# Substitutions in a nanobody directed at a Moorena DUF4351 protein

The target was a DUF4351 domain-containing protein from Moorena, and the sequence used may represent a single domain of it. The modelled site was helical, running from K13 to A35 and also taking in K65. It combined hydrophobic residues such as F20, F24, L28 and F32 with the charged E21, E34 and K65.

Target sequence: MPLISRVEERAMKRALEKGFEQGFQQGLQQAFQEAVVKILQNQFESVSPELVAAINAIEDISVLKQLIDNSLESNSLEEFEQLLAQHHS

Starting nanobody (VHH): QVKLEESGGGLVQAGRSLRLSCAASEHLYSIDYMGWFRQAPGKERESVAVIAIGYDITSYADSVKGRFTISRDNAKKTLYLQMNSLKPEDTAVYYCAAFNESRGGQSSWGQGTQVTVSS

Co-folded model of the target and the binder:
């Protein structure tokens, strides 16, 4: 095993840790997307497929966290959609 | 920094259930994210179930949806994985992991617990 250099060993360890963080990140992205959709569906009778697709296209977990709060605080889908439009970046 | 210790693995017949435990060295609500991962021989480690602790939000790999349930007992500082309807394909070393985004992206792993599902 330790026929590789210490530089190569450190690079391999960083690559493995980065791969784990990316996999954890993807799972969290999915969890938050599903949560936003579920909250909206529980609060409002009709959530369009277009809105669901828009939420599922958001990859930024910080934005998704804000959308969790927005979905809990919104009194209508129109209010939520206006807030969503502000996060298009 | 967070120490994690898995337990509850073993040999079990297909169709049966098993519950894994992951004891944490800190209160769970001080941890941003936790999850269960698994690695079968000759395969890469894969995500099984993830939980955002403060939000109590979970997601599951498609291969385990409907069969596995992640849960927790905050008083015992313990995360659980209930594994029902086990299949030979679930045979793997199962790892508990924690990720603290608020602590500069720190991750922690348990040492793993072997689950072997026989036909």
């Amino acid at each position: 095993m330790p026929l590789i250099s210490r530089v190569e060993e450190r690079a391999m360890k960083r690559a493995l840790e980065k791969g784990f963080e990316q996999g954890f990140q993807q799972g969290l992205q999915q969890a938050f997307q599903e949560a936003v959709v579920k909250i909206l569906q529980n609060q409002f009778e009709s959530v369009s497929p277009e809105l669901v697709a828009a939420i599922n296209a958001i990859e930024d977990i910080s934005v998704l966290k804000q959308l969790i709060d927005n979905s809990l605080e919104s009194n209508s889908l129109e209010e939520f959609e206006q807030l969503l439009a502000q996060h298009h970046s | 920094q967070v120490k994690l210790e898995e337990s509850g693995g073993g040999l079990v017949q297909a169709g049966r259930s098993l519950r894994l435990s992951c004891a944490a060295s800190e209160h769970l609500y001080s941890i941003d994210y936790m999850g269960w991962f698994r690695q079968a021989p000759g395969k890469e480690r894969e995500s099984v179930a993830v939980i955002a602790i403060g939000y109590d939000i979970t997601s599951y790999a498609d291969s385990v949806k409907g069969r596995f349930t992640i849960s927790r007992d905050n008083a015992k500082k313990t995360l659980y994985l209930q594994m029902n309807s086990l299949k030979p394909e679930d045979t793997a070393v199962y790892y508990c992991a924690a990720f603290n985004e608020s602590r500069g992206g720190q991750s922690s792993w348990g040492q793993g617990t072997q689950v072997t599902v026989s036909s």

All structures and outcomes described here were predicted by a model, and none was measured experimentally. Residues are numbered sequentially along each chain, without an antibody numbering scheme. Each round was built on, and compared with, the best design so far, called the template.

## CDR1, CDR2 and the middle of the site

Round 1 combined Y33I in CDR1 with I57L in CDR2. Binder Y33 had rested against target F24, L28 and F32 and hydrogen-bonded to target K65, while I57 had contacted target A31, F32 and A35. Predicted binding was weaker. The variant could not be placed reliably, so the effects of removing the aromatic ring and reshaping residue 57 could not be separated.

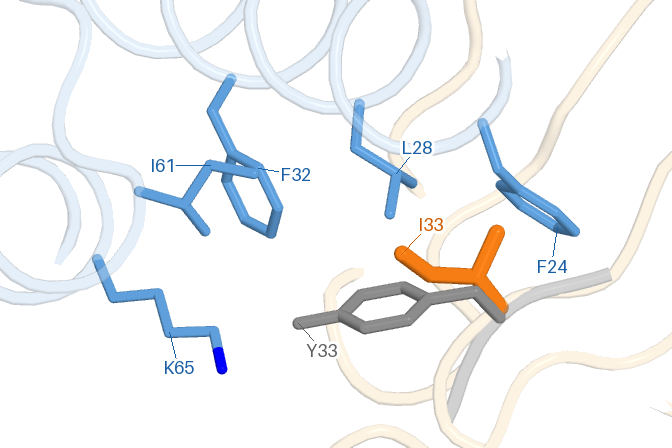
Y33I with target F24, L28, F32 and K65, showing the old side chain in gray, the new one in orange and target residues in blue. The close-ups each come from a single predicted structure, whose polar contacts are dashed; the text counts only contacts that most of the models share.

Round 2 introduced S59V in CDR2 and E101Q in CDR3. The serine had hydrogen-bonded to the backbone of target G27 and touched A31, and the glutamate had formed a salt bridge with target K65. The pair was predicted to be harmful, and the binding geometry was uncertain. Valine lacks a hydroxyl and glutamine lacks a charge, so either loss could have contributed.

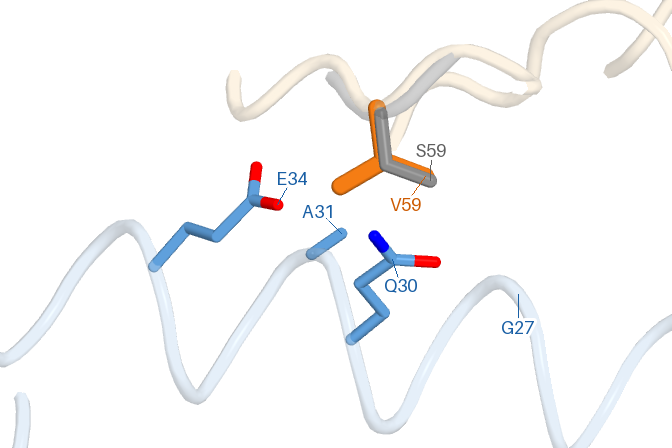
S59V with target G27, Q30 and A31.

Round 3 tested V50P at a CDR2 residue that lay against target F24 and L28. This variant was predicted to bind more weakly and had no dependable placement. Proline removes a backbone NH and restricts the chain, which may have distorted the strand supporting this hydrophobic contact.

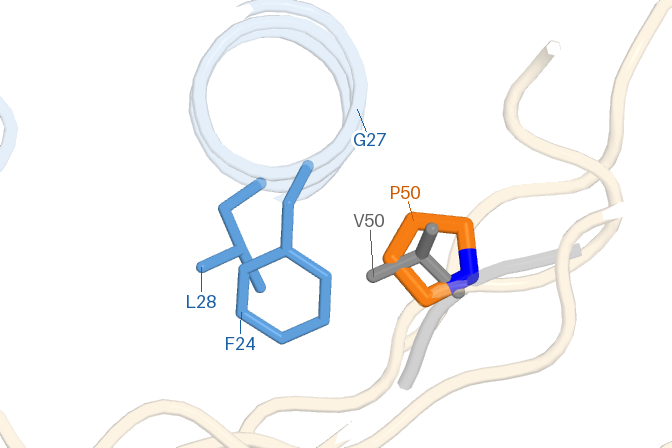
V50P with target F24, G27 and L28.

In round 4, Y33L and M34F altered adjacent CDR1 residues. Y33 had covered target F24, L28 and F32 and bonded to target K65, whereas M34 had only grazed F24. Predicted binding weakened, with no clear docking arrangement. Residue 34 usually points into a nanobody's core, so phenylalanine may have crowded the fold, although leucine could equally have been responsible.

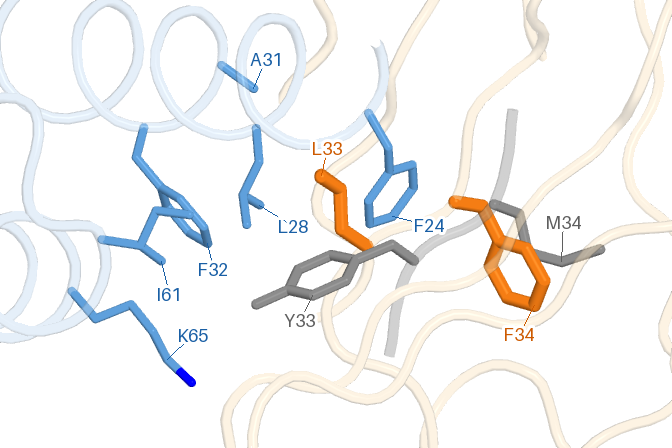
Y33L and M34F with target F24, L28, F32 and K65.

Round 5 made S59T alone, at the serine that touched target A31 and bonded to the G27 backbone. The substitution was predicted to be harmful, and the complex was poorly defined. Threonine keeps the hydroxyl, which suggested that its extra methyl group fitted badly so close to the target helix.

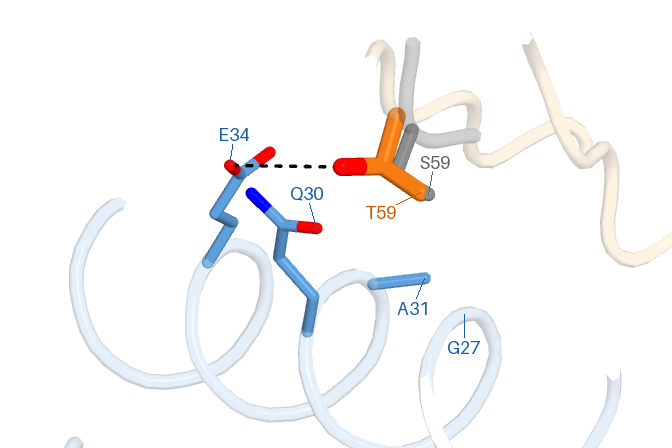
S59T with target G27, Q30 and A31.

## CDR3, CDR2 and the target phenylalanines

Round 6 brought together I57V in CDR2 and G105R and Q106T in CDR3. I57 had contacted target A31, F32 and A35, G105 had brushed E21, and Q106 had made no persistent contact. The variant was predicted to bind more tightly and became the template. V57 kept the same partners, and neither R105 nor T106 engaged the target steadily. Framework R45 gained contact with target L16, while Y33 lost F32 and E101 lost its salt bridge. These contacts did not clearly explain the gain.

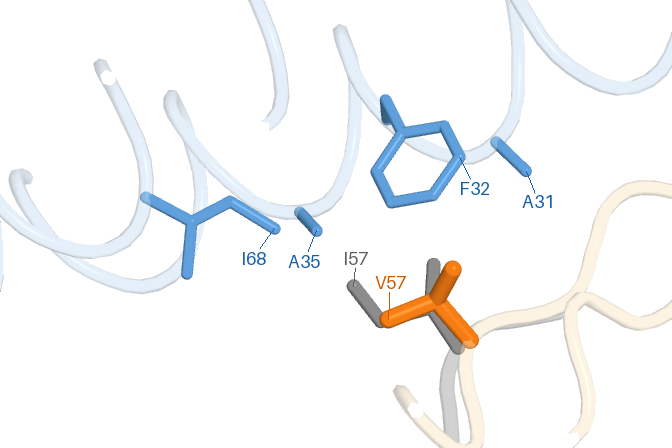
I57V with target A31, F32 and A35.

Round 7 enlarged binder side chains through V50M, Y55W and A97V. V50 had adjoined target F24, G27 and L28, Y55 had lain against target F32, K65 and I68, and A97 had touched F24. Predicted binding was much weaker, and no trustworthy arrangement emerged. Overcrowding was plausible, though it could not be assigned to one position.

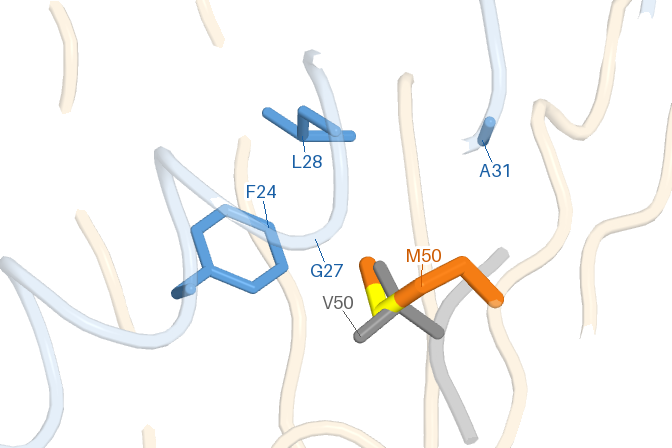
V50M with target F24, G27 and L28.

Round 8 comprised V57I, F99D and S107A. V57 had contacted target A31, F32 and A35, F99 had touched E21 and F24, and S107 had skimmed E21. The set was predicted to be harmless but no improvement, so the template stayed. I57 kept the valine's partners, D99 retained only F24, and A107 also reached F24. Binder Y33 regained F32, and E101 again paired with target K65. These gains may have offset the loss of the aromatic ring.

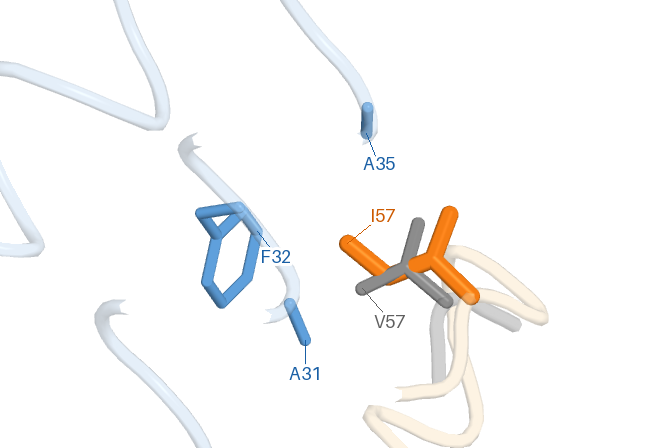
V57I with target A31, F32 and A35.

Round 9 paired Y55V with A98R. The tyrosine had leaned on target F32, K65 and I68, while the CDR3 alanine had scarcely reached F24. The design was predicted to bind far more weakly, and its position was unresolved. Valine may have been too short to replace the ring, or arginine too large for the base of CDR3.

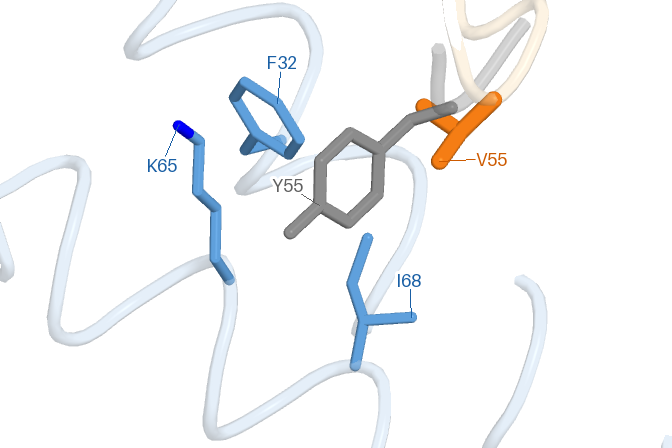
Y55V with target F32, K65 and I68.

## The surface between target F24 and K65

Round 10 tested Y33D, replacing the ring that contacted target F24 and L28 and hydrogen-bonded to target K65. The substitution was predicted to be very harmful and gave no credible complex. Although aspartate might have paired with the lysine, burying its charge beside hydrophobic residues was probably costly.

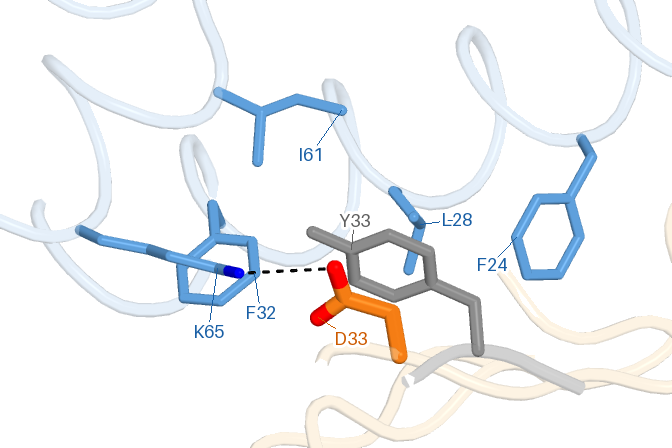
Y33D with target F24, L28 and K65.

Round 11 made Y55F and T58S in CDR2. Y55 had contacted target F32, K65 and I68, and T58 had only marginally approached A31 and E34. Predicted binding was much stronger, and both substitutions entered the template. F55 kept F32 and K65 but not I68, S58 remained peripheral, and binder R45 lost L16. Removing the tyrosine hydroxyl may have suited the nonpolar surroundings, but neither substitution was tested alone.

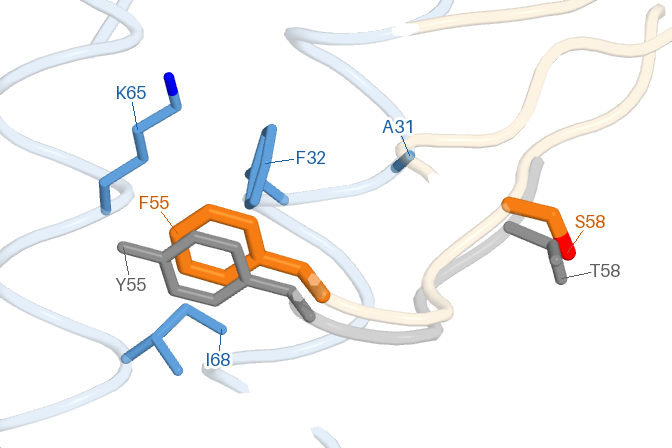
Y55F and T58S with target A31, F32, K65 and I68.

Round 12 introduced G35P at a CDR1 glycine that had lain just within reach of target F24. The variant was predicted to bind much more weakly. Proline pressed against F24, and the nanobody shifted. Binder Y33 gained F32 and F55 gained I68, but framework F37, R45 and Y60 lost contacts with target G23, F20 and Q30, respectively. Glycine had probably left room for F24 and allowed the framework to sit close.

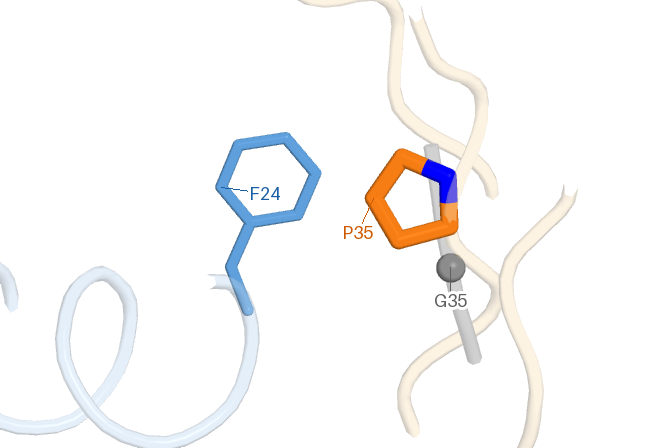
G35P with target F24.

Round 13 combined Y33L, S59G and E101K. Y33 had touched target F24 and L28 and bonded to target K65, S59 had bonded to the G27 backbone and contacted Q30 and A31, and E101 had been only loosely near target K65. Predicted binding fell sharply, leaving the orientation in doubt. Possible causes included the lost serine hydroxyl, a poorly fitting leucine and repulsion between the lysines.

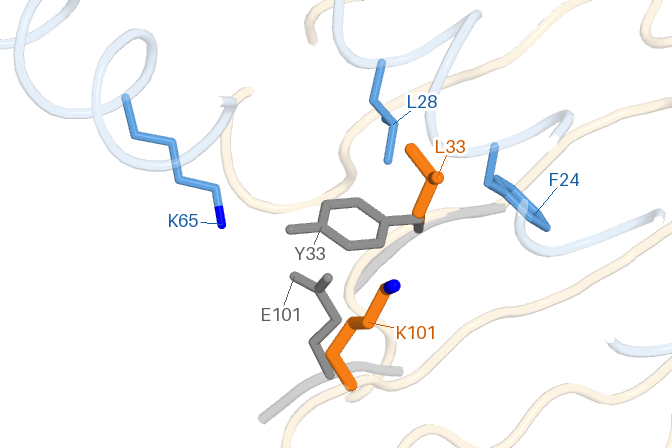
Y33L and E101K with target F24, L28 and K65.

Round 14 tested Y33N, again replacing the tyrosine that met target F24, L28 and K65. This substitution was predicted to be helpful and was carried forward. N33 retained F24 and L28 without the hydrogen bond to K65, and binder R45 gained a hydrogen bond to the target L16 backbone. Neither the ring nor its bond was therefore essential. A compact, neutral amide may have fitted better than leucine or isoleucine while avoiding aspartate's charge, although those were tested in other backgrounds.

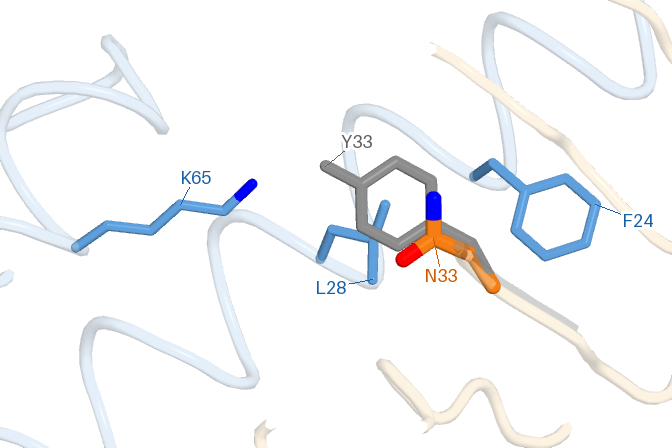
Y33N with target F24, L28 and K65.

## CDR2 along target G27 to A35

Round 15 joined V57F with R105N. V57 had sat against target A31, F32 and A35, and in this template R105 formed a salt bridge with target E21. The pair was predicted to be strongly harmful, and no convincing binding mode was found. Phenylalanine may have overfilled a space that accepted valine or isoleucine, and asparagine could not preserve the charge pairing.

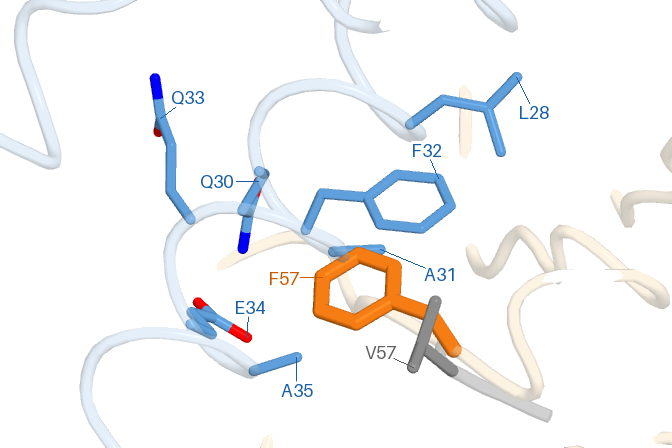
V57F with target A31, F32 and A35.

Round 16 made S59N, at the residue that bonded to the target G27 backbone and touched Q30 and A31. Predicted binding was weaker. N59 kept Q30 and A31 but lost the hydrogen bond, and the backbone of binder Y60 no longer bonded to Q30. Together with S59T, this suggested that the position favored both a hydroxyl and very little bulk.

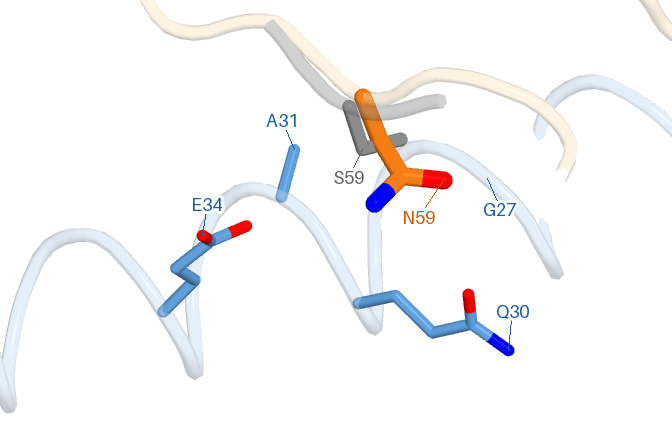
S59N with target G27, Q30 and A31.

## The interface as a whole

The best design was the round 14 template, carrying Y33N, Y55F, I57V, T58S, G105R and Q106T. It was predicted to bind much more tightly than the starting nanobody, and its interface was modelled with confidence.

Final sequence: QVKLEESGGGLVQAGRSLRLSCAASEHLYSIDNMGWFRQAPGKERESVAVIAIGFDVSSYADSVKGRFTISRDNAKKTLYLQMNSLKPEDTAVYYCAAFNESRGRTSSWGQGTQVTVSS

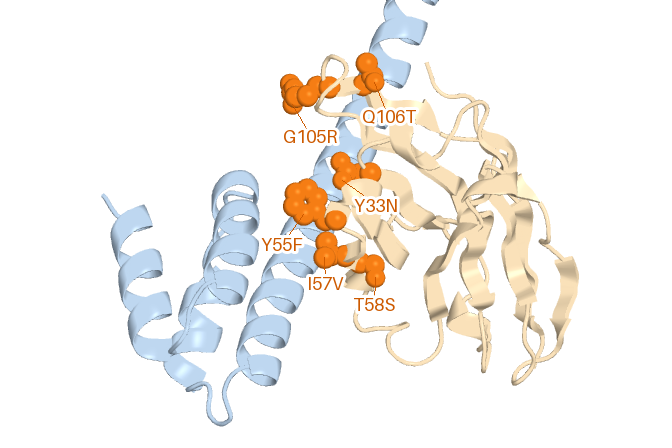
The final complex, with the target in pale blue, the binder in pale orange and side chains that differ from the start as orange spheres.

The predictions favored close, largely hydrophobic coverage of the target helix. Binder F37, R45, Y95, A97 and W109 surrounded target F20, while N33, F37, V50, A97 and F99 met F24, and A52, F55 and V57 covered F32. Binder S59 and Y60 supplied hydrogen bonds, and binder K65, E101 and R105 formed salt bridges with target E34, K65 and E21, respectively. Many of these residues, including the framework contacts, were never varied.

Among the positions tested, the predictions favored a compact neutral amide at 33, glycine at 35, valine at 50 and serine at 59. Phenylalanine at 55 and a modest branched side chain at 57 were also favored, though only as parts of combined substitutions. The predictions argued against proline at 35 or 50, aspartate at 33 and larger replacements for S59, and less directly against added bulk at 50, 55, 57 and 97.